An arginine on one helix of the target, a DUF721 domain-containing protein from Hydrogenophaga sp., marks this site, with a patch of alanines nearby and strands alongside. The partner is a 90-residue minibinder. All structures and binding effects here are predicted by computer, not measured in a laboratory.

Target: MAVPRTPGCFSLQEAVGAAPALAQLRERADASRRCLELVRPMLPPGLRQQVLAGPIGDGEWCLLVSHAAAAAKLRQLVPAMCDALHANGAQVSAIRIKVQTVGR

Starting binder: MSAEEIRRQALEYVDDPNFNPEEDLGEELRALAREIEEGPAIEGFSIEELEMMAEFYARIGERVPEYRADAEAVVRALRRAIARRRRAAQ

The predicted pose of the binder on its target:
């Protein structure tokens, strides 16, 4: 007794009609997370949990932090992070650090 | 990577001819000085880390004259924080 899956999950119709745009968004999100995981071990322990993966594209990668002091520490590490990304084949030419307004 | 290597790379980054401060650098510097004076955001930083940060922002102030006053405020806040920690350790 096969019961068809209920519509309401990501349907086959949605996959066909939205797949290119959805796939591109997912691919960029995955790339950003991979970059974060490559650099996370080099961050001081107190910073590792304060950094979130942000937008990536056109050789630019954005890191998100919650306050200016964390951003200031990360800015000192930008050259080292770029070196680590390049050593692992990531095509990132610039890292931007943005203080996000969390808890609006 | 050693603290000295991080320090050297960070200063070389600011000295690079292609160094281009972000458009909102002034606002970020003012927020940073406030956070340092308030204290909690830097509780996890060692005295050495605060000293390296002060050197970094002093160099930014030298490199980008339009932000010098804001960078000097950050450096002063950092030096006050370092002095407070050194007194507390006596």

Each mutant is made from, and compared with, the baseline: the best design so far.

Q: Binder Ala31, in helix 2, grazes target Ala68. Would A31Q be a step backward?

A: No, a predicted step forward, and it becomes the baseline. Gln31 rests against Ala68, probably because its longer side chain reaches farther.

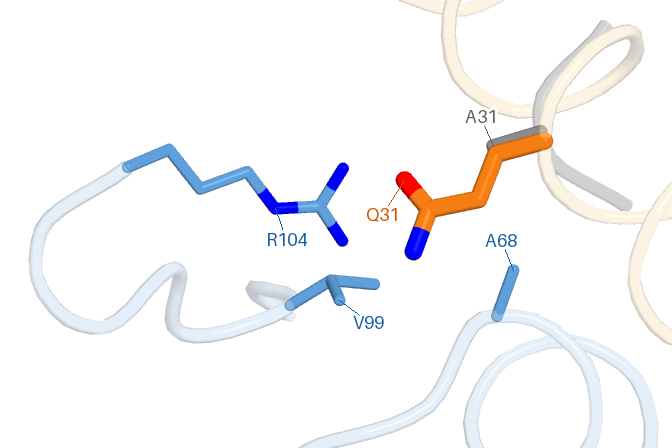
A31Q near target Ala68, Val99 and Arg104, with the old side chain gray, the new orange and the target's residues blue. These views use one predicted model apiece and draw its polar contacts as dashes; the text goes by what most predictions agree on, which may be fewer bonds.

Q: Binder Asn20 (loop) and Ala81 (helix 4) make no lasting target contact. Is binding diminished in the N20D, A81V mutant?

A: Yes, greatly, by prediction. Neither new residue engages the target, so local contacts do not explain it. Elsewhere, binder Tyr13 and Asn18 gain hydrogen bonds, while Met1, Ile6 and Ala10 lose their hold on the target.

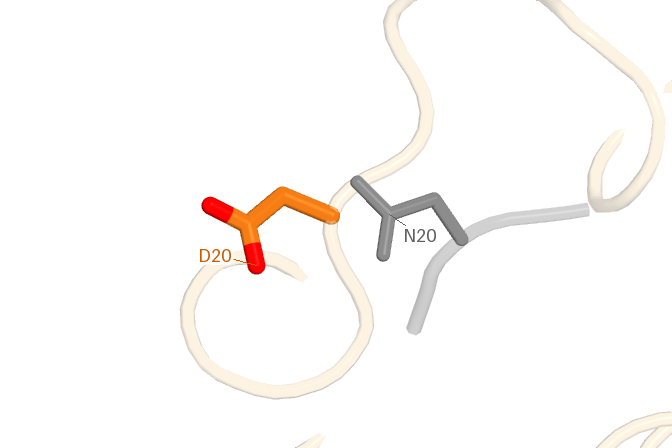
N20D, with no target residue close enough to draw.

Q: Binder Leu32, in helix 2, covers target Ala68, Ala69 and Ala72, and loop residue Ala41 brushes Ala69. What would you expect from L32F with A41N?

A: Expect stronger binding, probably; both changes enter the baseline. Phe32 covers the same alanines, Asn41 meets target His67, and binder Leu25 gains contact with target Arg75. A broad ring may suit the low alanine surface, though the credit cannot be divided.

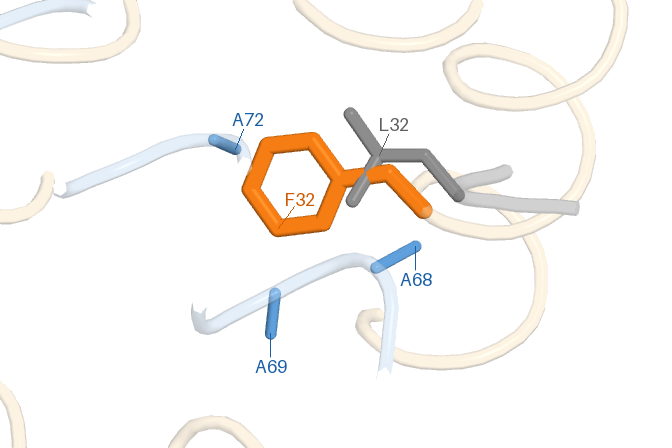
L32F beside target Ala68, Ala69 and Ala72.

Q: Binder Tyr13 (helix 1) lies against target Val78 and Pro79, and Phe56 (helix 3) against Arg75 and Gln76. Would Y13F with F56L set the binder back?

A: Yes, predicted binding worsens sharply, and the binder cannot be placed reliably. The lost hydroxyl, the lost ring or both could be responsible.

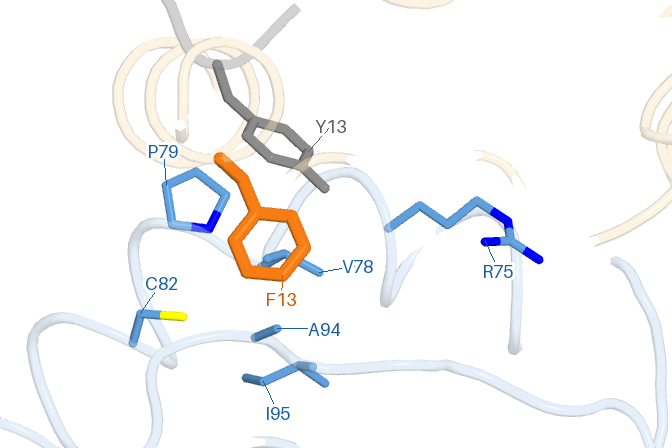
Y13F, overlaid on the baseline pose, near target Arg75, Val78 and Pro79.

Q: Binder Phe32 covers the alanine patch, and loop residue Ile42 skims target Ala69. Is binding diminished with F32R and I42V?

A: Yes, modelled binding is much diminished, with no dependable arrangement. The alanines offer arginine no countercharge, a plausible cause, though I42V may contribute.

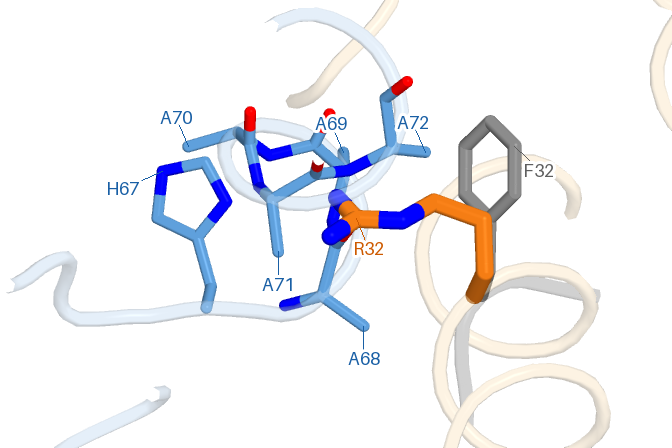
F32R, overlaid on the baseline pose, near target Ala68, Ala69 and Ala72.

Q: In helix 2, binder Glu28 forms a salt bridge with target Arg75 and touches Val99, while Gln31 rests against Ala68. What would you expect from E28D with Q31A?

A: Expect tighter binding; this mutant becomes the baseline, undoing A31Q. Asp28 gives up Val99 but keeps the salt bridge and nestles against Arg75, while Ala31 only grazes Ala68. Since glutamine was favored earlier, the shorter acid is the likelier source of the gain, although it is not tested alone.

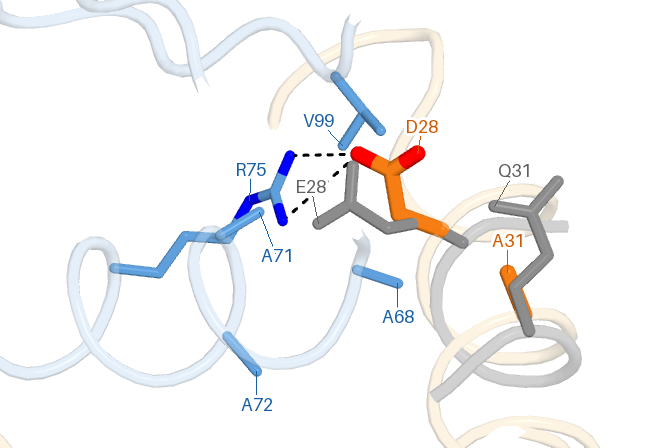
E28D and Q31A near target Ala68, Arg75 and Val99.

Q: Binder Phe32 spans the alanine patch, while Met52, in helix 3, touches target Gln76 and makes a backbone hydrogen bond to it. Would F32T with M52L be a step backward?

A: Yes, a large predicted one. Thr32 hydrogen-bonds to the Ala68 backbone and touches Ala72, and Leu52 keeps only the backbone bond. The binder shifts, and its Glu22 leaves target Arg75 and Arg96. Reduced nonpolar coverage at either position may be the cause.

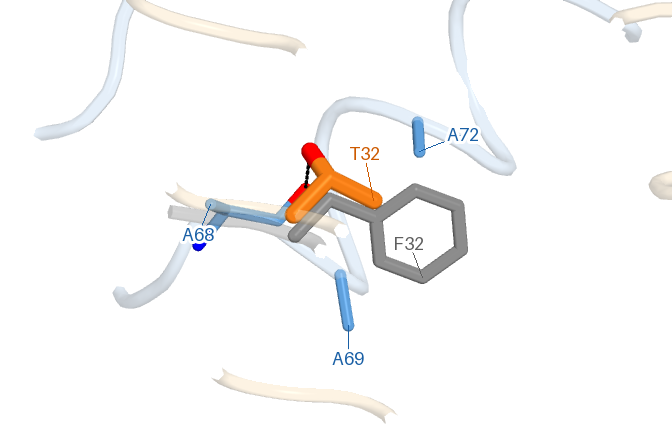
F32T beside target Ala68, Ala69 and Ala72.

Q: Binder loop residue Glu22 pairs with target Arg75, touches Arg96 and hydrogen-bonds to the Ile97 backbone; Phe32 covers the alanines. Is binding diminished with E22V and F32V?

A: Yes, computed binding falls steeply. Val22, which has no charge to offer Arg75, makes no lasting contact, and Val32 misses Ala69. Binder Asp24 also loses its salt bridge with target Lys98. Either change could account for the fall.

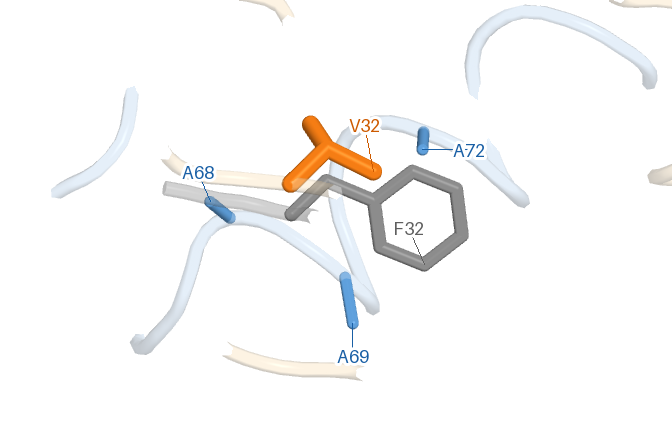
F32V beside target Ala68, Ala69 and Ala72.

Q: Binder Glu35, in helix 2, touches target His67 and Ala68 and hydrogen-bonds to the backbone of Ala68 and Ala69; Asn41 also touches His67. What would you expect from E35N with N41Q?

A: Expect far weaker binding, with the binder's position uncertain. Asparagine is shorter and neutral, so it may miss those backbone bonds, but N41Q could share the blame.

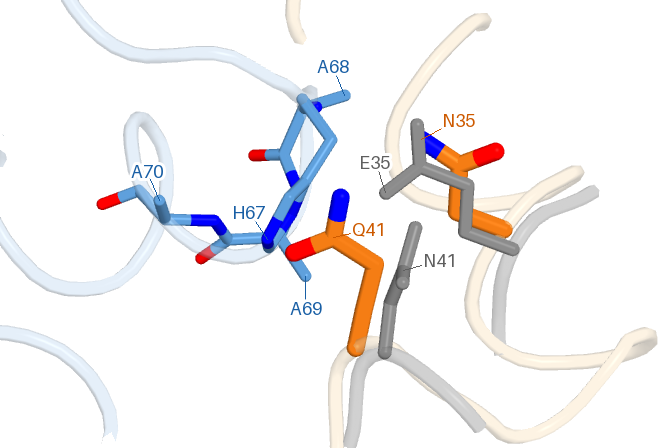
E35N and N41Q, overlaid on the baseline pose, near target His67, Ala68 and Ala69.

Q: Binder Phe32 lies across target Ala68, Ala69 and Ala72. Would F32V alone be a step backward?

A: Yes, predicted binding worsens greatly. Val32 again misses Ala69, and binder Glu22 loses its salt bridge with target Arg75, although Glu49 gains contact with target Lys73. Nonpolar character alone seems insufficient: valine probably lacks the reach of leucine or phenylalanine.

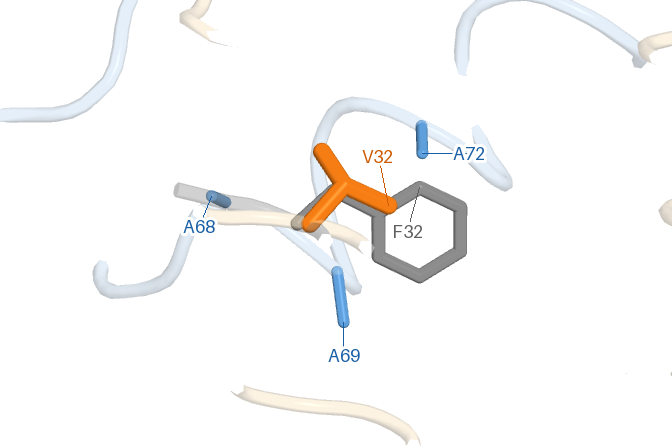
F32V beside target Ala68, Ala69 and Ala72.

Q: Binder Glu35 hydrogen-bonds to the backbone of target Ala68 and Ala69. Is binding diminished in the E35Q mutant?

A: Yes, severely in the model, which finds no trustworthy placement. Glutamine keeps the length but drops the charge. These alanines begin a helix, where exposed backbone NH groups generally welcome a carboxylate, so Glu35 probably caps that helix.

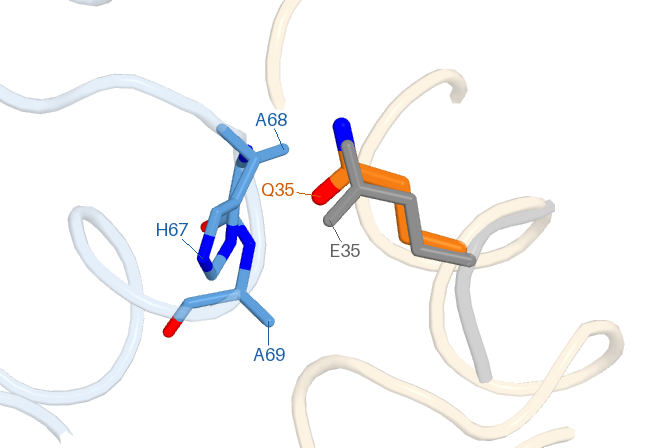
E35Q, overlaid on the baseline pose, near target His67, Ala68 and Ala69.

Q: Binder Glu35 meets the start of that target helix, and Phe56 lies against target Arg75 and Gln76. What would you expect from E35R with F56R?

A: Expect much weaker binding, without a settled fit. Arg35 cannot supply a carboxylate, and Arg56 would put positive charge beside Arg75. Either might be enough.

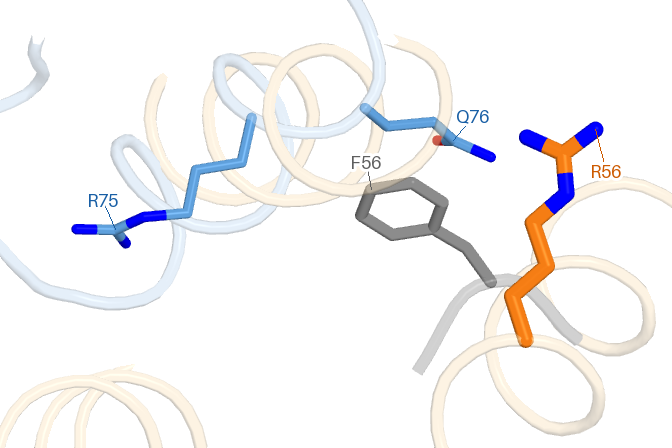
F56R, overlaid on the baseline pose, near target Arg75 and Gln76.

Q: Binder Glu35 bonds to the target backbone at Ala68 and Ala69, while Tyr57, in helix 3, touches Ala72 and hydrogen-bonds to its backbone. Would E35F with Y57M set the binder back?

A: Yes, predicted binding is far worse, and the placement is unreliable. Neither new side chain can reproduce those hydrogen bonds, a likely reason, though their effects are not separated.

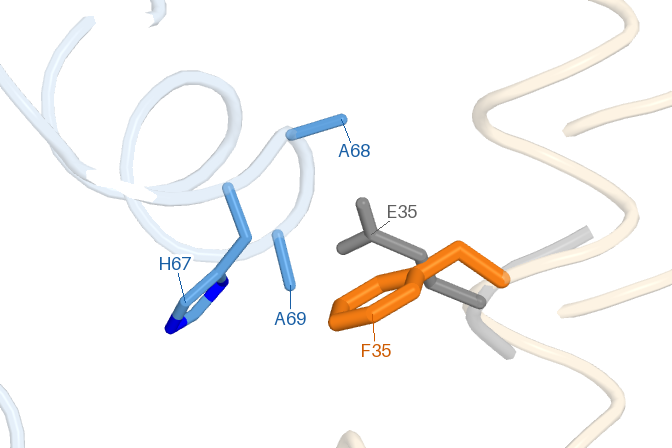
E35F, overlaid on the baseline pose, near target His67, Ala68 and Ala69.

Q: In the binder's loops, Asp24 forms a salt bridge with target Lys98, and Asn41 touches His67. Is binding diminished with D24E and N41G?

A: Yes, heavily, by prediction. Glu24 loses Lys98 and merely brushes Arg75 and Arg96. Gly41 only skims Ala69, and binder Glu35 loses His67 too. The longer acid may be misplaced, or glycine may loosen its loop.

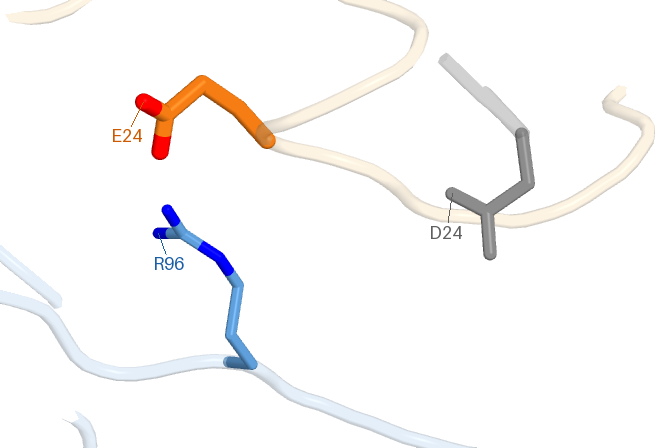
D24E near target Arg96, with the baseline overlaid on the mutant's pose.

Q: Binder Gln9, in helix 1, touches target Pro79 and Ala80 and hydrogen-bonds to Asp83. What would you expect from Q9F?

A: Expect far weaker binding, likely. Phe9 only grazes target Gln76, the binder shifts, and its Ile6, Ala10 and Tyr13 lose contacts with target Leu77, Gln76 and Val78, respectively. A bulky ring unable to hydrogen-bond to Asp83 seems to unseat helix 1.

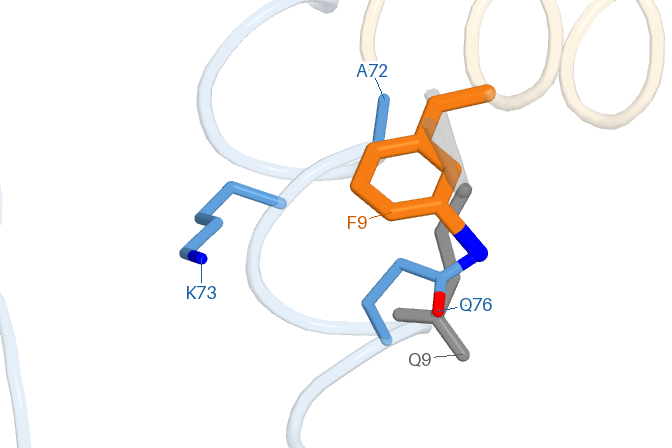
Q9F near target Ala72, Lys73 and Gln76, with the baseline overlaid on the mutant's pose.

Q: Binder Met52 and Tyr57 touch and hydrogen-bond to target Gln76 and Ala72, respectively. Would M52A with Y57F be a step backward?

A: Yes, a large one in the prediction, leaving no credible docking. Alanine offers less surface to Gln76, and phenylalanine lacks the hydroxyl that presumably bonds to Ala72. Either loss may matter.

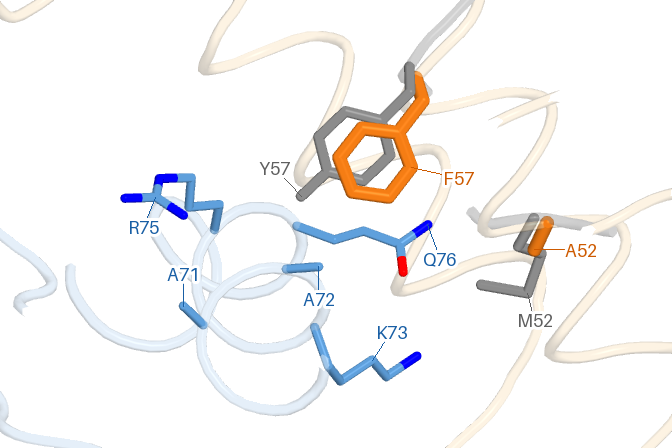
Y57F and M52A, overlaid on the baseline pose, near target Ala72, Arg75 and Gln76.

The best design overall carries E28D, L32F and A41N. It is predicted to bind far better than the starting binder, with a confidently modelled interface.

Final binder: MSAEEIRRQALEYVDDPNFNPEEDLGEDLRAFAREIEEGPNIEGFSIEELEMMAEFYARIGERVPEYRADAEAVVRALRRAIARRRRAAQ

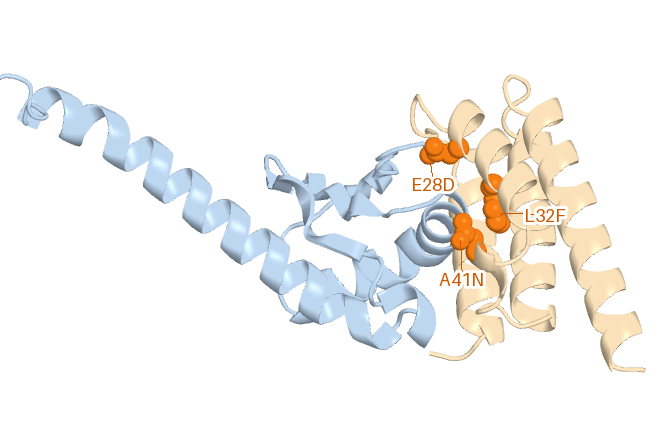
The final complex, with the target pale blue, the binder pale orange and side chains that differ from the start as orange spheres.

For this target, the predictions most clearly favor three binder features, each tested by a single change: glutamate at 35 for the backbone of target Ala68 and Ala69, a large nonpolar side chain at 32 over the alanine patch, and glutamine rather than phenylalanine at 9, facing target Asp83.

With less certainty, since these changes come in pairs, they favor acids opposite the target's positive residues: Glu22 and the short Asp28 for Arg75, and Asp24 for Lys98. They likewise favor binder Asn41 by target His67, Tyr13 by Val78 and Pro79, Met52 and Phe56 along Gln76, and Tyr57 at Ala72.

The predictions argue against removing the carboxylate at 35, putting small or charged residues at 32, and shrinking the helix 3 side chains that meet the target. Even changes away from the interface can be costly in the model.